The target was an ankyrin repeat-containing protein from Actinomycetes.

Target sequence: MTEIELSALREQAANGDSTALDLLIELAGERGDMDELRRLADNGSSDAADQLIELATELGDMNELRRLADNGNITAAEQLMELTEE

Starting binder sequence: PSLEEIRRRAREAFRRGEVSLLEAAALVYAEVFLQTGRMAAAYREAVELYDELQREGRLSPEILPVSSLFEILRERRPEVYRRVEEARERRRRQ

The predicted pose of the binder on its target:
Amino acid sequence: MTEIELSALREQAANGDSTALDLLIELAGERGDMDELRRLADNGSSDAADQLIELATELGDMNELRRLADNGNITAAEQLMELTEE
Amino acid sequence: PSLEEIRRRAREAFRRGEVSLLEAAALVYAEVFLQTGRMAAAYREAVELYDELQREGRLSPEILPVSSLFEILRERRPEVYRRVEEARERRRRQ
């Protein structure tokens, strides 16, 4: 996937194309692009938030999970608890 | 069918003039997506064929637009379009 293709997807998603958004989220998850997923989640995508939580859990990024939990994400709170328990 | 068979069938249909370049790519996208449930994989395979056939035909390189894939499916393959949309909607609700 080239940067030119990614830029086109971002433009299409920004214009309201739900298919481009779904594709962009899936690609970001494959690449481990936390910044892209965070941006999409902050703009209201629950699918991006789910992918961000999955990636943060895999990486042990407790700061990301805590931020999501503090914003009301129950799944992030559950994952944070699992990662901090013995 | 394997990913190679999916691409081969679409490539042959394009070479025989049975489908346009965009339609060939859309068919690859749809078949891969319906098999795998993965939009990224389906899009990647469609782009690879689109780029291959552009080079083969010595066409000016253009970026494959996602919206055009679904427009051509809706116009030329409405039964395939419905299946893809139903699968996509099912995935979203989960």

All structures and outcomes below were computed, and none was confirmed by experiment.

## Mutant 1: V66I, R92K

In the starting binder, V66 on helix 4 lay against target L9 and T19, and R92 on helix 5 formed a salt bridge with target D22. With V66I and R92K in place, the binder was predicted to bind far more tightly, and this mutant became the baseline. I66 touched target T19, A20 and L23, its neighbor S67 gained a hydrogen bond to target D17, and K92 reached target D47 as well as D22. Fuller nonpolar packing and wider charge pairing may both have helped.

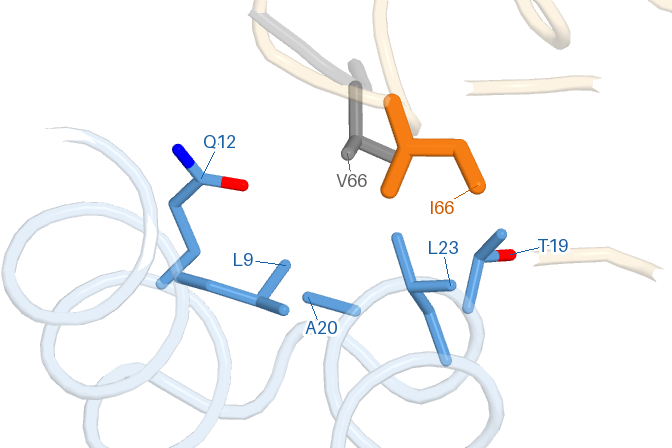
V66I beside target L9, Q12, T19, A20 and L23, with the old side chain gray, the new one orange and target residues blue. The close-ups each come from a single predicted structure, whose polar contacts are dashed; some don't hold up in repeat predictions, and the text doesn't count them.

## Mutant 2: V47K, R88Y

Binder V47 on helix 3 only grazed target E5, while R88 on helix 5 paired with target D22. With V47K and R88Y, the binder's predicted hold loosened. K47 made a salt bridge to E5 and Y88 hydrogen-bonded to D22, but the bridges from binder R38 to target E30 and binder K92 to target D47 disappeared. The charge pairing lost may have outweighed that gained.

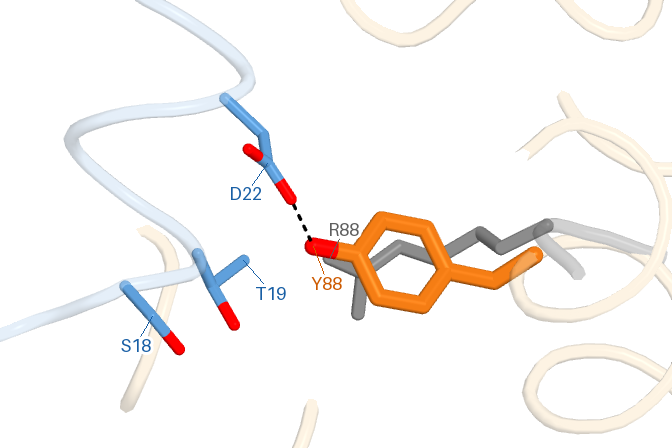
R88Y beside target S18, T19 and D22.

## Mutant 3: A40F, R88Y, R91E

Binder A40 on helix 3 touched target L27 and made a backbone hydrogen bond to target E26. R88 and R91 paired with target D22 and E26, respectively. A40F, R88Y and R91E rendered predicted binding far weaker than the baseline's, and no reliable pose emerged. Phenylalanine may have crowded a tight site, and E91 may have repelled E26.

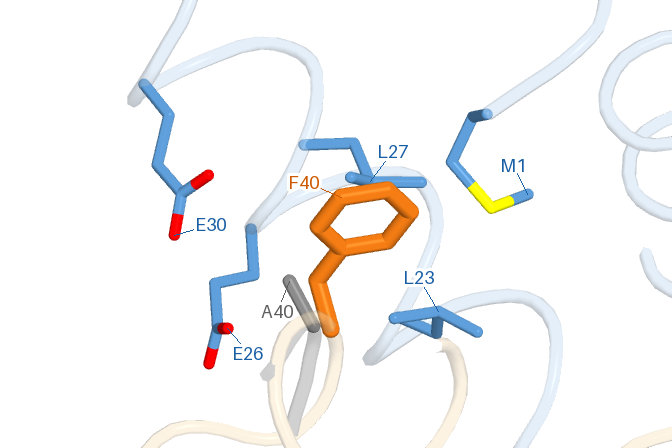
A40F, laid onto the earlier design's pose, with target M1, L23, E26, L27 and E30.

## Mutant 4: M39K, Y43F, V47H

On binder helix 3, M39 rested on target D22 and L23, its backbone hydrogen-bonded to target E26. Y43 touched target M1 and L23, and V47 brushed target E5. Placed in the baseline, M39K, Y43F and V47H shifted predicted binding sharply for the worse. The binder could not be placed with confidence. A charge beside nonpolar L23 was one possible cause.

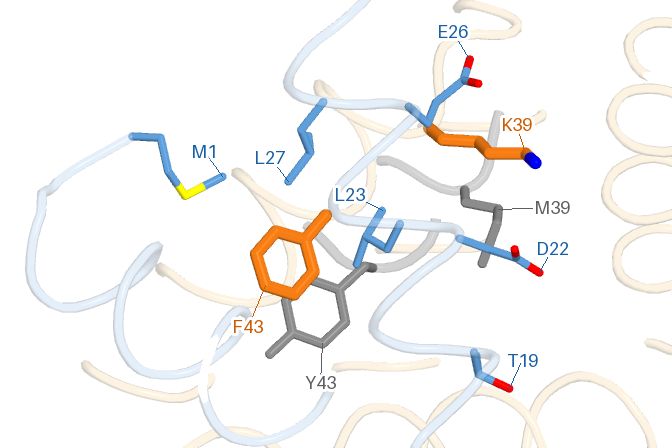
M39K and Y43F with target M1, T19, D22, L23, E26 and L27.

## Mutant 5: R38L, M39R, I66M

Binder loop residue R38 paired with target E30, while M39 and I66 both leaned on target L23. Once R38L, M39R and I66M were introduced, the binder was expected to bind far more loosely. Its position was uncertain, but removing a salt bridge while disturbing the packing around L23 plausibly contributed.

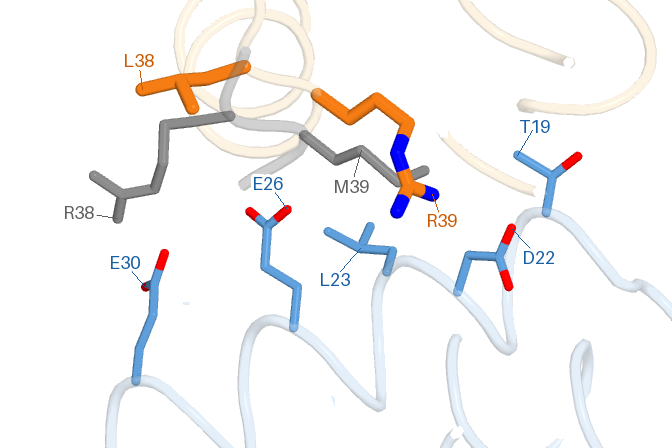
M39R and R38L, laid onto the earlier design's pose, with target T19, D22, L23, E26 and E30.

## Mutant 6: I66K, F70M, R88M

On binder helix 4, I66 covered target T19, A20 and L23, and F70 also met T19. R88 paired with target D22. With I66K, F70M and R88M, the modelled hold loosened greatly, and no dependable arrangement was found. Burying lysine against a largely nonpolar patch was a likely cost, though it was not tested alone.

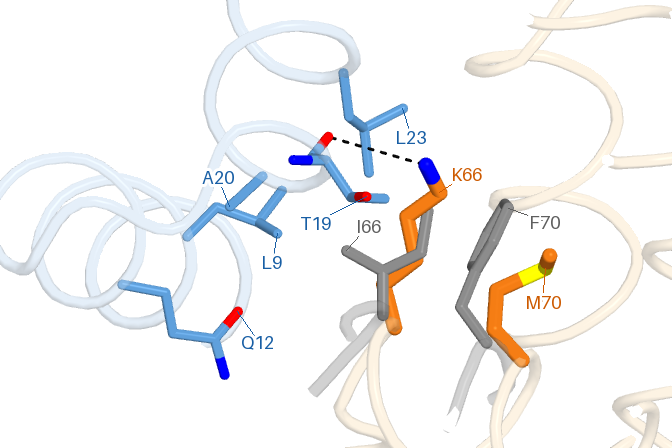
I66K and F70M with target L9, Q12, T19, A20 and L23.

## Mutant 7: A40T, R88E

Binder A40 sat against target E26 and L27, and R88 bridged to target D22. A40T and R88E made this a far weaker predicted binder than the baseline, with no trustworthy pose. Branched threonine may have hindered the close approach of helix 3, and E88 removed a favorable charge pair.

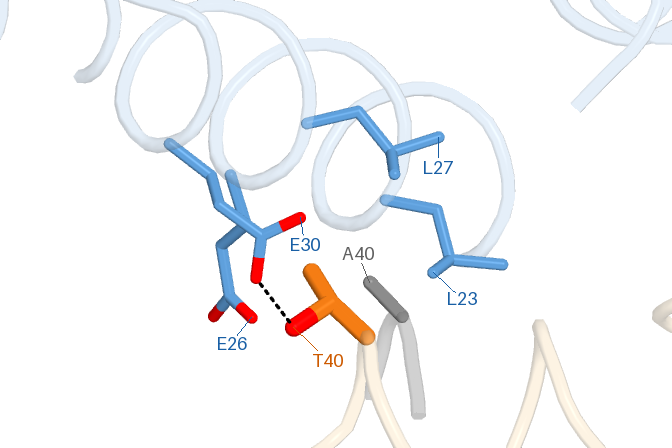
A40T with target L23, E26, L27 and E30.

## Mutant 8: V47R, I66L

Binder V47 scarcely reached target E5, whereas I66 nestled against target T19, A20 and L23. In the baseline, V47R and I66L produced a large unfavorable shift in computed binding. R47 formed a salt bridge with E5, but L66 lost A20, and binder S67 lost its hydrogen bond to target D17. Leucine matches isoleucine in size but branches farther from the backbone, so shape may have mattered.

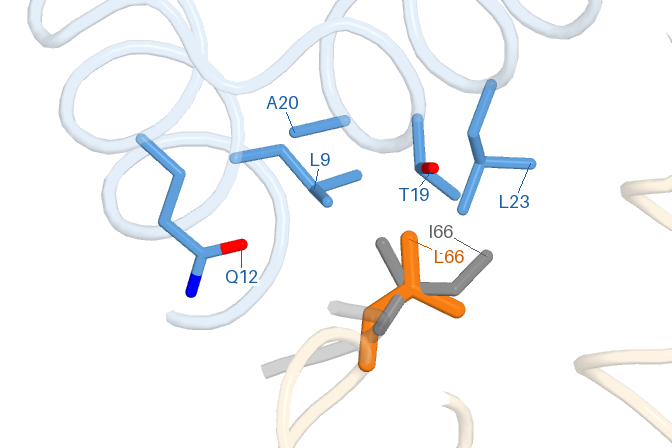
I66L with target L9, Q12, T19, A20 and L23.

## Mutant 9: R38Y, M39R

Binder R38 paired with target E30, and M39 lay across target D22 and L23. Carrying R38Y and M39R, the binder was predicted to bind much more loosely, and its placement was unresolved. As in mutants 4 and 5, a positive charge at position 39 may have suited L23 poorly, despite the acidic residues nearby.

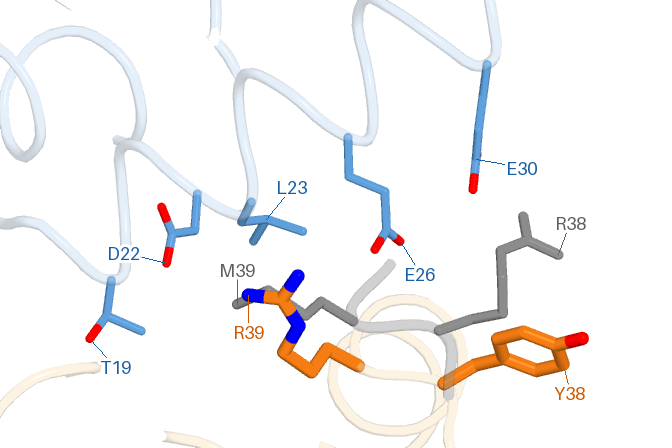
M39R and R38Y, laid onto the earlier design's pose, with target T19, D22, L23, E26 and E30.

## Mutant 10: M39L, Y43L, F70N

Binder M39 and Y43 both touched target L23, and F70 rested on target T19. With M39L, Y43L and F70N, the predicted hold slackened greatly, leaving no credible pose. The shorter side chains may have failed to cover this surface, even though leucine is nonpolar.

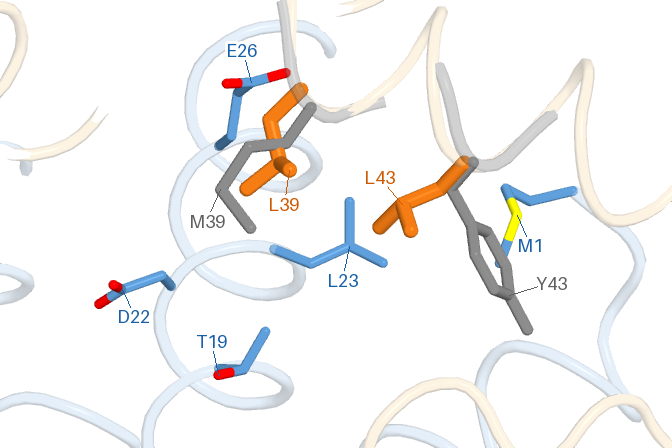
M39L and Y43L, laid onto the earlier design's pose, with target M1, T19, D22, L23 and E26.

## Mutant 11: S67V, F70Y, R88E

Binder S67 hydrogen-bonded to target D17, F70 touched target T19, and R88 paired with target D22. S67V, F70Y and R88E left predicted binding about equal to that of the baseline, which was kept. V67 lay against D17 and Y70 stayed on T19. E88 had no persistent contact, and binder R38 lost its bridge to target E30. These salt bridges thus seemed dispensable here, which cast suspicion on A40T in mutant 7, although the accompanying substitutions could have offset a loss.

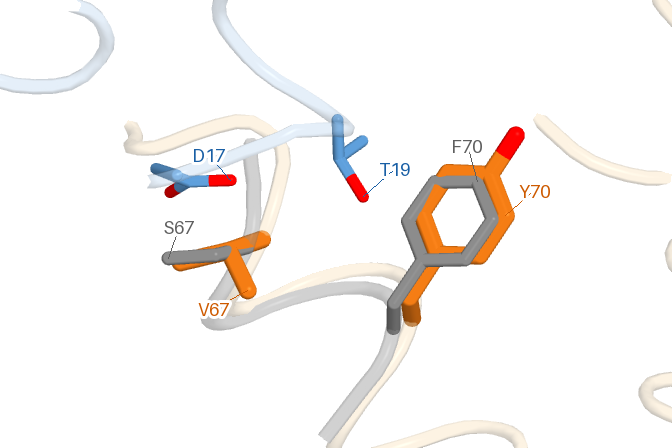
S67V and F70Y with target D17 and T19.

## Mutant 12: F14Y, R38S, F70Y

Binder F14 on helix 1 had no lasting target contact, R38 paired with target E30, and F70 met target T19. Added to the baseline, F14Y, R38S and F70Y shifted predicted binding favorably, making this the new baseline. Y14 stayed out of contact, Y70 kept T19, and S38 hydrogen-bonded to target E26. Binder A40 also gained packing against E26, and binder R88 now touched and hydrogen-bonded to T19. The small serine may have let the binder settle closer, but its share could not be separated.

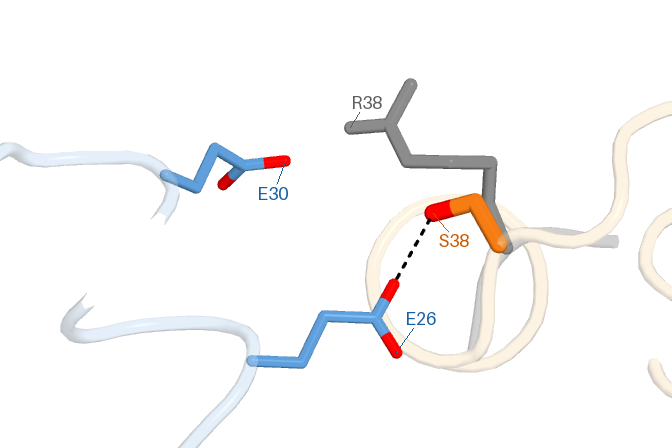
R38S with target E26 and E30.

## Mutant 13: D51R, I63Y, R88V

Binder D51 on helix 3 sat near the like charge of target E5, which binder loop residue I63 also touched. R88 engaged target T19 and D22. With D51R, I63Y and R88V introduced, the binder was expected to bind far more loosely. R51 paired with E5 and Y63 extended to target A8, but V88 made no stable contact. Gains around E5 perhaps could not repay the losses at T19 and D22.

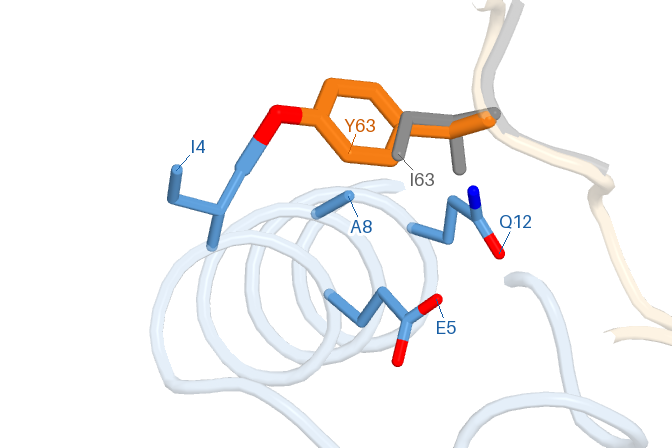
I63Y with target I4, E5, A8 and Q12.

## Mutant 14: P1M, I66L

P1, at the binder's N-terminus, had no regular target contact, while I66 covered target T19, A20 and L23. With P1M and I66L, the computed hold loosened greatly. The new methionine found no partner. L66 touched target L9 in place of A20, and the bond from binder S67 to target D17 vanished. The same losses had appeared in mutant 8, making leucine the likelier cause.

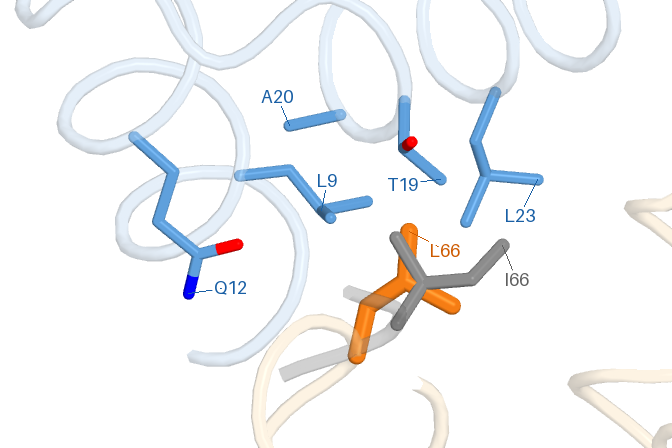
I66L with target L9, Q12, T19, A20 and L23.

## Mutant 15: L3P, A13L

Neither L3 nor A13, both on binder helix 1, consistently touched the target. L3P and A13L left predicted binding about as strong as before, and the baseline stood. The new residues also stayed off the interface, which probably explained the lack of effect.

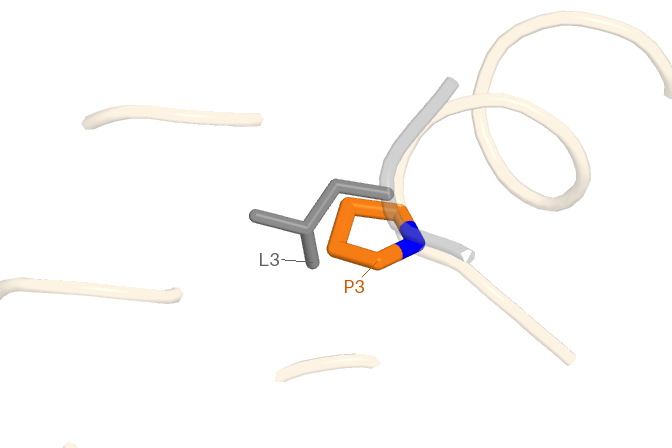
L3P, with no target residue close enough to be drawn.

## Mutant 16: S38R, K92R

Binder S38 hydrogen-bonded to target E26, and K92 paired with target D22 and D47. Restoring the starting residues through S38R and K92R shifted predicted binding strongly for the worse. R38 returned to target E30, and R92 kept D47 but lost D22. Helix 3 gained contacts with target M1, E5 and L9, suggesting that the binder had moved toward the target's N-terminus at the expense of D22 and E26. Either reversion could have been responsible.

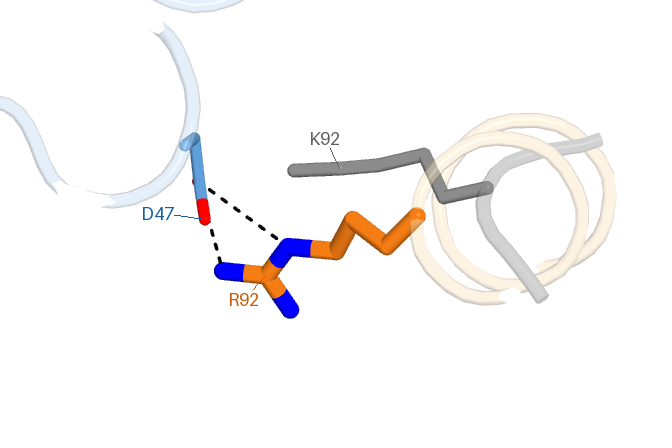
K92R with target D47, the old binder laid onto the new pose.

## Mutant 17: M39A, P65S, R88S

Binder M39 lay on target D22 and L23, loop residue P65 skimmed target Q12, and R88 engaged target T19 and D22. Once M39A, P65S and R88S were made, the binder was predicted to bind far more loosely and had no well-defined pose. Shortening the side chains at 39 and 88 probably stripped away too much contact.

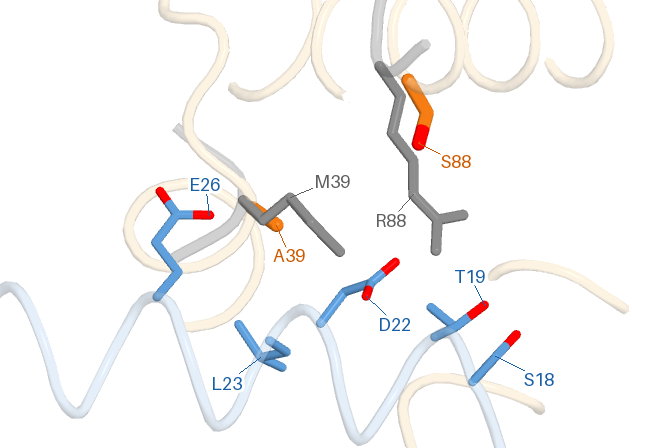
M39A and R88S with target S18, T19, D22, L23 and E26.

## Best design and what the predictions favored

Mutant 12 was the best overall. It carried F14Y, R38S, V66I, F70Y and R92K, had a confidently modelled interface, and was predicted to bind far better than the starting binder.

Final binder sequence: PSLEEIRRRAREAYRRGEVSLLEAAALVYAEVFLQTGSMAAAYREAVELYDELQREGRLSPEILPISSLYEILRERRPEVYRRVEEARERRKRQ

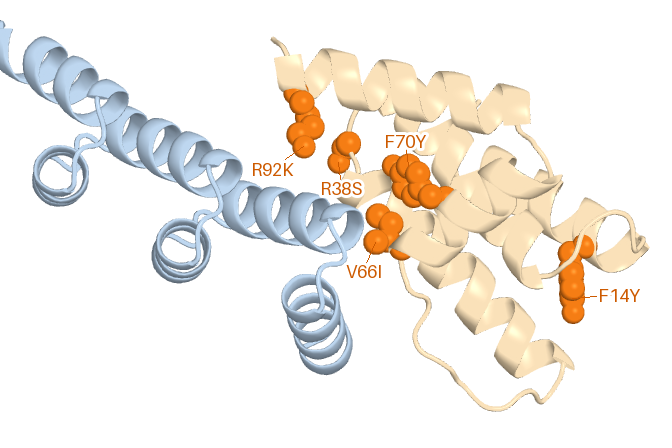
The final complex, with the target pale blue, the binder pale orange and side chains that differ from the start as orange spheres.

The predictions favored closely fitted, uncharged side chains over target T19, A20, L23 and L27. On the binder, that meant methionine at 39, a small alanine at 40, tyrosine at 43, isoleucine at 66 and an aromatic ring at 70. Around this core, they favored polar or positive partners for the target's acids: binder S38 and R91 for E26, S67 for D17, R44 for E30, R88 for D22, and K92 for D22 and D47.

The predictions argued against charged or shorter residues at binder position 39, larger ones at 40, and leucine, methionine or lysine at 66. New salt bridges to target E5 never accompanied an improvement. Every mutant combined substitutions, so these preferences for single positions remained inferences.